# Supplementary Note: Sequence Changes in a Minibinder Against a Phosphopantetheine Attachment Site Domain

The binder covers a mostly helical surface of the phosphopantetheine attachment site domain from Eubacteriales, in which a nonpolar groove is bordered by charged side chains. Domains of this family carry a phosphopantetheine arm on a conserved serine. The structures and binding outcomes described here are all computed, not measured, and may be wrong.

Target sequence: MEIKQVILKILSSNTEIGEKIHNIKEDESLLDYGMDSLQMMRTVVEIEKALDFKFCDEDLLTANFTSIGSILASVKSVLSDTENN
Starting binder, 63 residues: SRLKKQVRELVLSMSDDPPDEVFEAVMRFFVRNGAEFENKGELIDVVEEARKEVEAAKAAANN

Folding the sequences together gives this model.
């Protein structure tokens, strides 16, 4: 399953956005669609659990989790560094 | 647990801070304390409860 599909499932399940997530462009702010900081925390934790990794301090900036695109980029960056690929 | 008490105290101490600063402080707390993935879910529930307490206290103070 692609990383993006994992992220979309987690956003659908853990935010007020729900299935509308599939209609949101990657560069759109999820905050504009009703995601709050608590839902963002749950999203981050569920991503870590699903992909079996941990974000570092430098990755845990609010800006990294405000859009599908920024979340995807943050996850890919960590997995690339962690896997030593 | 100790982590639940600590994260609750963190959130209560930040009652006047904006939500994005609370987000970053809580997530950094998780990293620095080595919380298990599943424990983070319980800790987030504690964060939610603490934020509700802050909002309730602010509402009561306005009456």
């Amino acid at each position: 399953m692609e990383i993006k599909q994992v992220i979309l499932k987690i956003l659908s399940s853990n935010t007020e956005i729900g299935e509308k997530i599939h209609n949101i462009k990657e560069d759109e702010s999820l905050l504009d669609y009703g995601m709050d900081s608590l839902q963002m925390m749950r999203t981050v934790v569920e991503i870590e659990k699903a992909l079996d990794f941990k974000f570092c301090d430098e990755d845990l900036l609010t800006a990294n989790f405000t859009s599908i695109g920024s979340i995807l980029a943050s996850v890919k960056s960590v997995l690339s560094d962690t896997e030593n690929n | 647990s100790r982590l639940k008490k600590q994260v609750r105290e963190l959130v209560l101490s930040m009652s006047d801070d904006p939500p994005d600063e609370v987000f970053e402080a809580v997530m950094r707390f998780f990293v620095r304390n080595g919380a298990e993935f599943e424990n983070k879910g319980e800790l987030i529930d504690v964060v939610e409860e603490a934020r509700k307490e802050v909002e309730a206290a602010k509402a009561a103070a306005n009456n």

On the target, Leu38, Met40, Met41, Val44 and Val45 form the nonpolar centre, with Leu60, Leu61, Thr62 and Phe65 alongside. Arg42, Glu46, Glu48, Lys49, Lys54 and Asp57 supply charge around it. The binder uses two helices. In helix 2, Phe23, Val26 and Met27 face the nonpolar centre, while Asp20 and Glu24 engage Thr62. In helix 3, Ile44 and Val47 sit against the same centre, Lys40 pairs with target Glu48, and Asp45 and Glu48 pair with target Arg42. Each design below is compared with the current lead, which at first is the starting binder.

## 1. Gln6Glu/Gly41Phe

Carrying Gln6Glu/Gly41Phe, the binder is predicted to be stronger than the current lead, and it becomes the new lead. Residue 6, in helix 1, has no steady contact with the target before or after. Residue 41 is in helix 3, where glycine only grazes target Arg42; phenylalanine rests against Val45 and Glu46. The added nonpolar surface probably helps, although the two mutations are not separated.

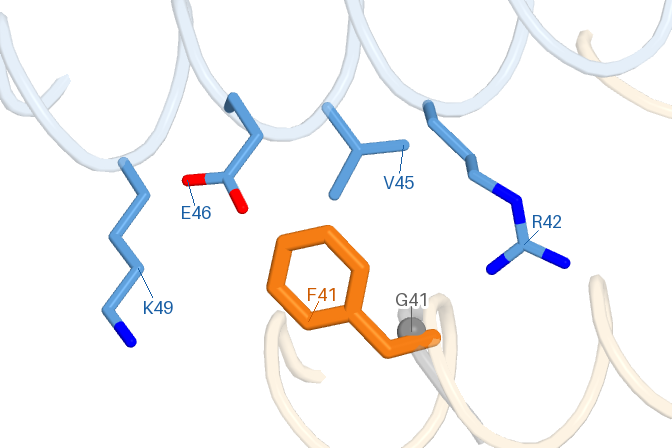
Gly41Phe beside target residues Arg42, Val45, Glu46 and Lys49, with the old side chain in gray, the new one in orange and the target's residues in blue. The close-ups each come from a single predicted structure, whose polar contacts are dashed; the discussion ignores those that don't recur across predictions.

## 2. Ala35Val/Arg51Met

With Ala35Val/Arg51Met in place, the binder appears to outbind the current lead in the computed comparison, and both mutations are carried forward. Residue 35, in the loop before helix 3, makes only marginal contact with target Lys54 as either alanine or valine. In helix 3, Arg51 lies at the edge of target Ser37, whereas Met51 lies at the edge of Leu38. A nonpolar side chain may suit that leucine better, but such slight contacts do not fully explain the gain.

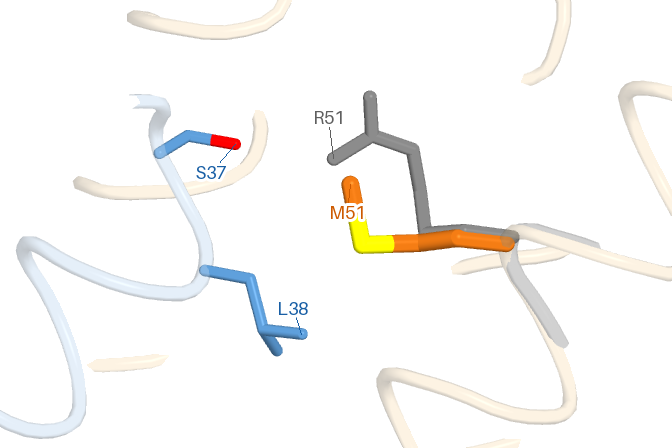
Arg51Met beside target residues Ser37 and Leu38.

## 3. Arg2Glu/Asp17Glu/Val31Ser

With Arg2Glu/Asp17Glu/Val31Ser, the predicted affinity of the binder for the target stays about where it was, and the current lead is kept. Residues 2 and 17 have no steady target contact in either form. In helix 2, Val31 lightly touches target Phe55, Asp57 and Leu60; Ser31 instead hydrogen-bonds to Asp57. A small polar side chain plausibly suits an aspartate, yet this combination shows no clear net benefit.

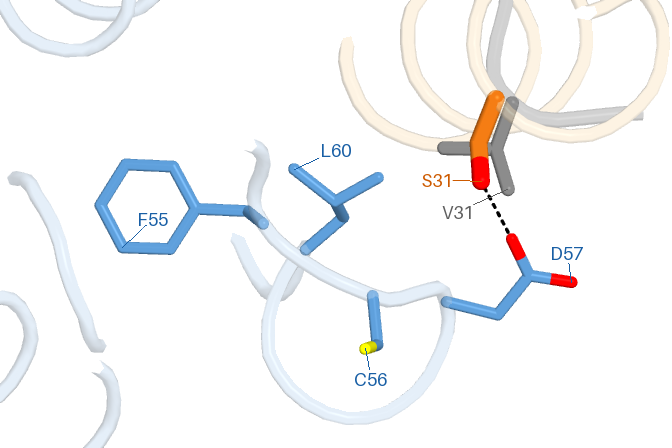
Val31Ser beside target residues Phe55, Cys56, Asp57 and Leu60.

## 4. Glu21Lys/Val31Ser/Asn39Met

The Glu21Lys/Val31Ser/Asn39Met variant has been compared with the current lead, and its predicted binding is judged better; it becomes the new lead. Ser31 again exchanges valine's light contacts for a hydrogen bond to target Asp57. Residue 21 in helix 2 and residue 39 in helix 3 have no steady target contact before or after. Since Val31Ser also occurs in the previous design, which roughly matches its lead, the serine alone does not account for the gain. The contacts do not show what the other two mutations contribute.

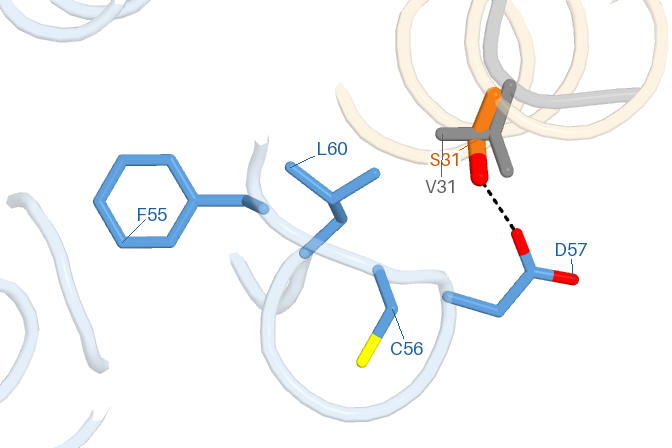
Val31Ser, from the design that also carries Glu21Lys and Asn39Met, beside target residues Phe55, Cys56, Asp57 and Leu60.

## 5. Phe37Tyr/Phe41Ile

As a result of Phe37Tyr/Phe41Ile, predicted affinity increases, and the pair enters the current lead. Both residues are in helix 3. Phe37 sits against target Glu48, Lys49 and Lys54; Tyr37 shifts to Val45, Glu46 and Lys49 and hydrogen-bonds to Glu46. Ile41 keeps only light contact with Val45 and Glu46, where Phe41 had rested firmly, and the binder's Glu38 loses its salt bridge with Lys49. Tyrosine's hydroxyl probably suits this partly charged edge, but the pair is not separated.

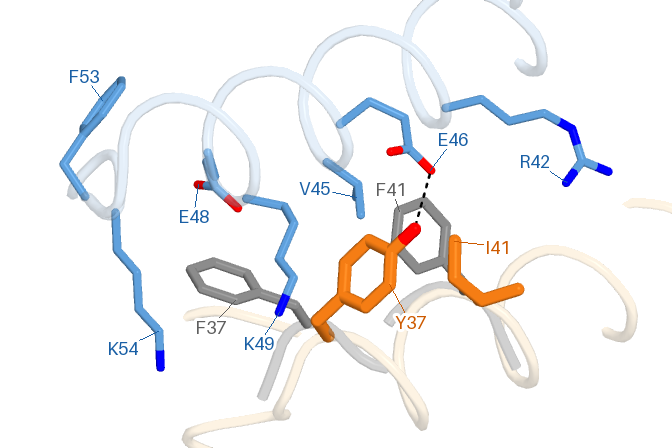
Phe37Tyr and Phe41Ile beside target residues Arg42, Val45, Glu46, Glu48, Lys49, Phe53 and Lys54.

## 6. Asp20Glu/Glu24Leu/Glu48Gln

Here's the takeaway for Asp20Glu/Glu24Leu/Glu48Gln: predicted binding deteriorates sharply, and the current lead stays. In helix 2, Asp20 makes a backbone hydrogen bond to target Thr62 that Glu20 lacks. Glu24 bonds to both the side chain and backbone of Thr62; Leu24 has only nonpolar contacts with Leu60 and Leu61. In helix 3, Gln48 replaces a salt bridge to Arg42 with a hydrogen bond and keeps its contact with Leu38. The loss of polar partners for Thr62 is a likely cause, though the three mutations act together.

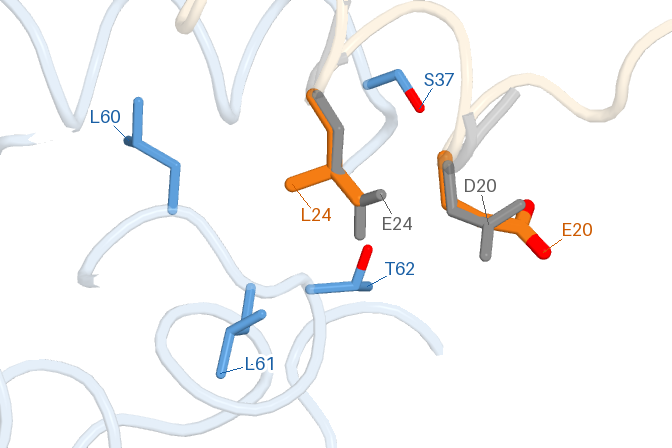
Glu24Leu and Asp20Glu beside target residues Ser37, Leu60, Leu61 and Thr62.

## 7. Glu36Ser/Tyr37Asp

Carrying Glu36Ser/Tyr37Asp, the binder is predicted to be weaker than the current lead, which is retained. Glu36, in the loop before helix 3, forms a salt bridge with target Lys54; Ser36 makes no steady contact. At the start of helix 3, Asp37 takes over a salt bridge with Lys54 but gives up tyrosine's contacts with Val45 and Glu46, and it sits near the like charge of Glu48. Repulsion there may contribute, alongside the lost aromatic surface.

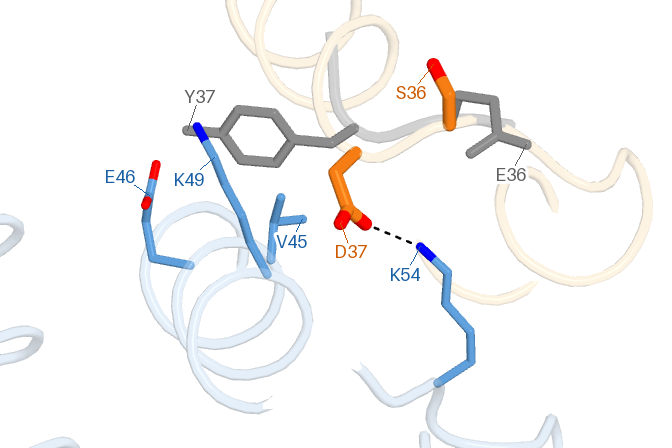
Tyr37Asp and Glu36Ser beside target residues Val45, Glu46, Lys49 and Lys54.

## 8. Glu24Met/Ile44Ser/Glu48Pro

With Glu24Met/Ile44Ser/Glu48Pro in place, the binder appears to underperform the current lead by a large predicted margin, and none of the three is kept. Met24 gains nonpolar contacts with target Leu60, Thr62 and Phe65 but loses glutamate's hydrogen bonds to Thr62. In helix 3, Ile44 sits against Leu38, Met41, Arg42 and Val45, while Ser44 only skims the first two. Pro48 still touches Leu38 but cannot pair with Arg42. Proline also tends to disrupt helices, so the loss cannot be assigned to one position.

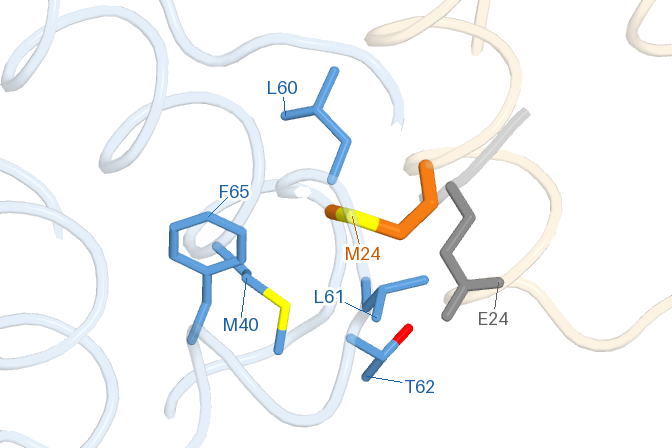
Glu24Met beside target residues Met40, Leu60, Leu61, Thr62 and Phe65.

## 9. Phe23Ile/Ser31Val/Arg32Phe

With Phe23Ile/Ser31Val/Arg32Phe, the predicted affinity of the binder for the target falls, and the current lead stands. All three residues are in helix 2. Phe23 spans target Met40, Met41, Val44, Thr62 and Phe65; Ile23 reaches only Ser37, Leu38 and Met41. Val31 gives up serine's hydrogen bond to Asp57, and Phe32 gives up arginine's salt bridge with the same aspartate. Smaller nonpolar coverage and an unpaired Asp57 are both plausible causes.

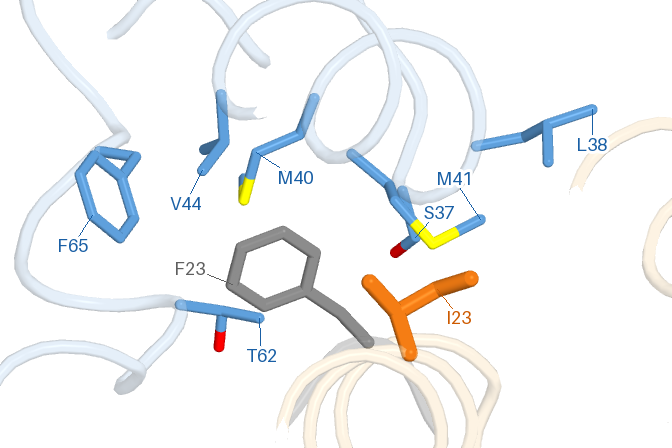
Phe23Ile beside target residues Ser37, Leu38, Met40, Met41, Val44, Thr62 and Phe65.

## 10. Pro19Val/Lys40Arg/Met51Phe

The Pro19Val/Lys40Arg/Met51Phe variant has been compared with the current lead, and its predicted binding is judged worse; the lead is unchanged. Val19, in helix 2, keeps proline's backbone hydrogen bond to target Ser37. In helix 3, Arg40 retains lysine's contact with Val45 and salt bridge with Glu48, but now lies near Lys54, while the binder's Glu36 loses its own bridge to that lysine. Phe51 adds only a faint touch on Met41. Like charges near Lys54 may be part of the cost.

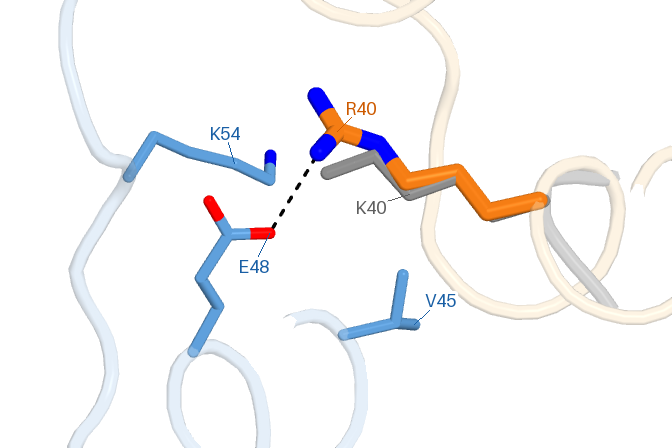
Lys40Arg beside target residues Val45, Glu48 and Lys54.

## 11. Pro19Ser/Arg28His

As a result of Pro19Ser/Arg28His, predicted affinity roughly holds, and the current lead is kept. Both residues are in helix 2. Ser19 preserves the backbone hydrogen bond to target Ser37 and adds one from its side chain. Arg28 hydrogen-bonds to the backbone of Asp57 and rests against Asp57 and Leu60; His28 does the same and also bonds to the backbone of Leu60. Both replacements are polar and preserve the original contacts, which probably explains the similar result.

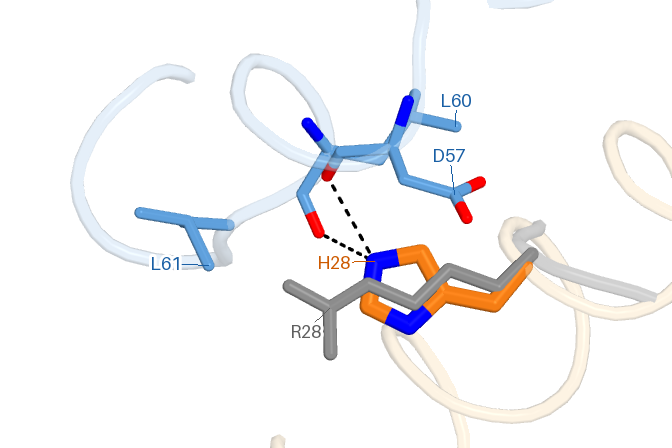
Arg28His beside target residues Asp57, Leu60 and Leu61.

## 12. Phe23Tyr/Val26Met

Here's the takeaway for Phe23Tyr/Val26Met: predicted binding deteriorates greatly, and the current lead remains. Tyr23 keeps phenylalanine's contacts with target Met40, Met41, Val44 and Thr62, loses Phe65, and gains a hydrogen bond to the backbone of Leu60. Met26, also in helix 2, still rests against Met41. The contact changes look too small for so large a loss. Tyrosine's added polarity in a nonpolar groove is one possible reason, and the bulkier Met26 is another.

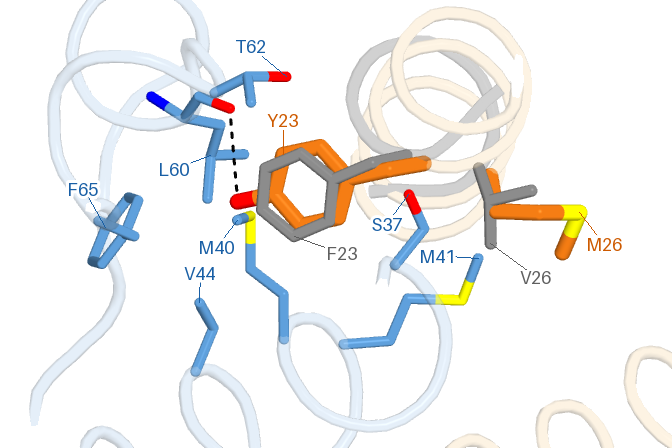
Phe23Tyr and Val26Met beside target residues Ser37, Met40, Met41, Val44, Leu60, Thr62 and Phe65.

## 13. Met27Glu/Arg32Phe

Carrying Met27Glu/Arg32Phe, the binder is predicted to be far weaker than the current lead, which is retained. In helix 2, Met27 sits among target Met41, Val44, Val45 and Leu60, and Arg32 pairs with Asp57. The model does not settle on a dependable arrangement for the mutated complex, so its new contacts cannot be read. A charged glutamate facing a nonpolar patch is a likely problem, but the loss of Arg32 comes with it.

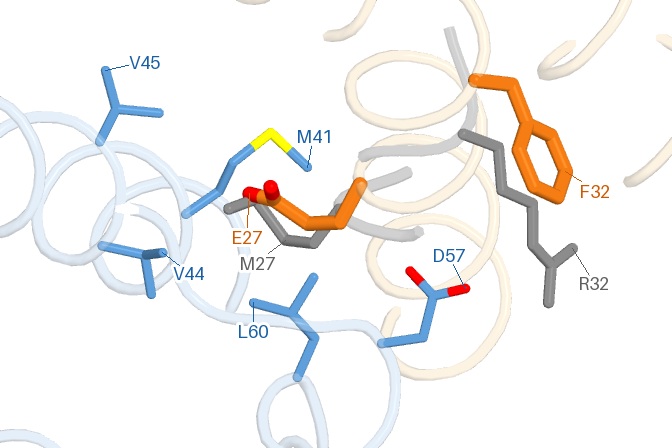
Met27Glu and Arg32Phe beside target residues Met41, Val44, Val45, Asp57 and Leu60.

## 14. Arg32Gln/Asp45Tyr

With Arg32Gln/Asp45Tyr in place, the binder appears to match the current lead approximately in predicted binding, and the lead does not change. In helix 2, Gln32 replaces arginine's salt bridge with target Asp57 by a hydrogen bond. In helix 3, Asp45 forms a salt bridge with Arg42, while Tyr45 has no steady contact. Gln32 remains a polar partner for Asp57, which may soften the change; the binder's Glu48 can still pair with Arg42.

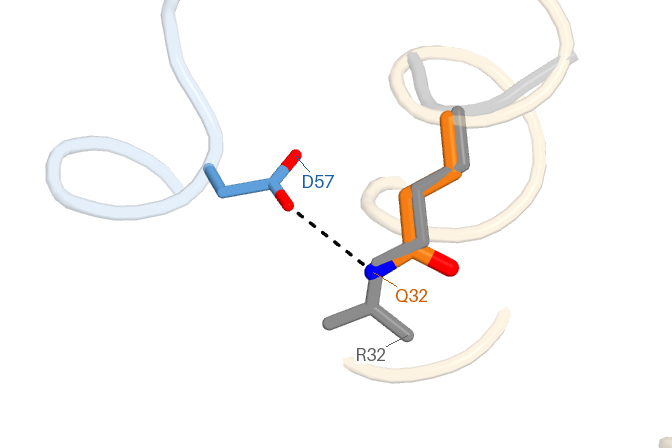
Arg32Gln beside target residue Asp57.

## 15. Phe23Ile/Met27Glu/Arg32Met

With Phe23Ile/Met27Glu/Arg32Met, the predicted affinity of the binder for the target falls steeply, and the current lead is kept. All three mutations are in helix 2. Ile23 again covers less of the groove, reaching target Ser37, Leu38 and Met41. Glu27 touches Met41 and Leu60 but no longer Val44 or Val45, and Met32 cannot pair with Asp57. The backbone hydrogen bonds from Pro19 to Ser37 and from Asp20 to Thr62 also disappear. Charge placed against nonpolar residues probably contributes, though the shares cannot be divided.

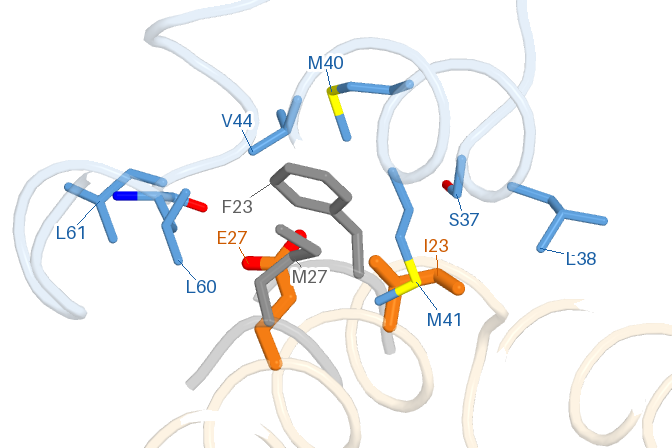
Phe23Ile and Met27Glu beside target residues Ser37, Leu38, Met40, Met41, Val44, Leu60 and Leu61.

## 16. Phe30Arg/Lys40Glu

The Phe30Arg/Lys40Glu variant has been compared with the current lead, and its predicted binding is judged worse; the lead stays in place. Phe30, in helix 2, barely reaches target Val45; Arg30 forms a salt bridge with Glu48 but lies near Lys54. In helix 3, Glu40 reverses lysine's charge, bridging to Lys54 while sitting near Glu48. Binder residues Ser31 and Glu36 lose their bonds to Asp57 and Lys54. Each new attraction thus comes with a nearby like charge, a plausible reason for the loss.

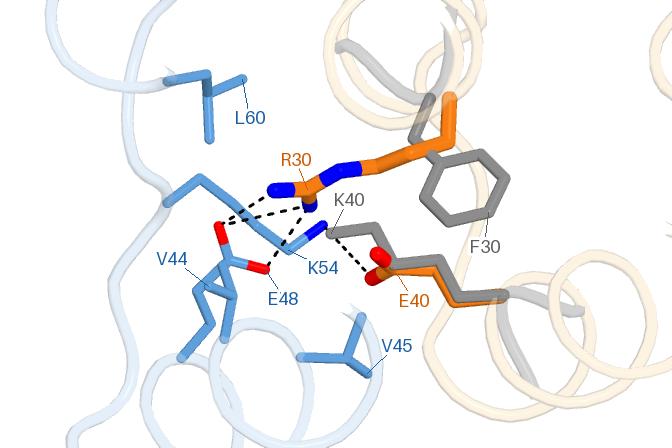
Lys40Glu and Phe30Arg beside target residues Val44, Val45, Glu48, Lys54 and Leu60.

## 17. Glu36Ser/Ile41Glu

As a result of Glu36Ser/Ile41Glu, predicted affinity decreases, and the current lead is again retained. Ser36 only grazes target Lys54, where Glu36 forms a salt bridge. In helix 3, Glu41 bridges to Lys49 but sits near the like charge of Glu46. Tyr37 of the binder shifts too, losing Val45 and Glu46 and turning to Glu48 and Asp52. Repulsion from Glu46 may matter, but the loss of Glu36 cannot be separated from it.

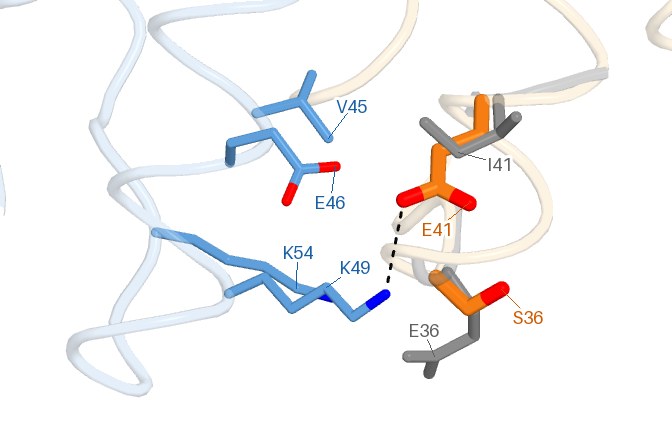
Ile41Glu and Glu36Ser beside target residues Val45, Glu46, Lys49 and Lys54.

## The overall best design

The best design is the one reached with Phe37Tyr/Phe41Ile. Relative to the starting binder it carries Gln6Glu, Glu21Lys, Val31Ser, Ala35Val, Phe37Tyr, Asn39Met, Gly41Ile and Arg51Met, and it is predicted to bind far better.

Final binder: SRLKKEVRELVLSMSDDPPDKVFEAVMRFFSRNGVEYEMKIELIDVVEEAMKEVEAAKAAANN

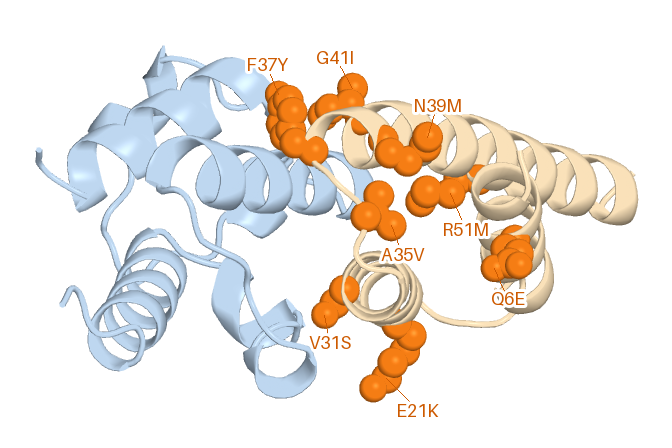
The whole final complex, with the target in pale blue, the binder in pale orange and the side chains that differ from the start shown as orange spheres.

## What this target wants from a binder

The predictions favor a nonpolar core bordered by matched polar and charged groups. Position 23 appears to want phenylalanine: designs with isoleucine or tyrosine there all fall behind, though always with other mutations present. Position 27 favors a nonpolar side chain such as methionine, since both designs with glutamate fare much worse. Ile44 also fits the core, with support from only one mixed design.

Around Thr62, Asp20 and Glu24 are best kept. Nonpolar replacements at position 24 gain contacts yet appear only in much weaker designs. Near Asp57, polar side chains look suitable: serine at 31, arginine or histidine at 28, and arginine or possibly glutamine at 32.

On helix 3, tyrosine at 37 and a nonpolar residue at 41 appear in the best design, while acidic replacements at either position accompany losses. Lys40 suits Glu48, and Glu36 suits Lys54. Glu48 is a sensible partner for Arg42, whereas Asp45 may be dispensable.

The main things to avoid are charge against the methionine and valine patch, like charges near Glu46, Glu48 or Lys54, and nonpolar gains bought with Thr62's hydrogen bonds. Most of these lessons come from combined mutations, so single changes would be the clearest next test.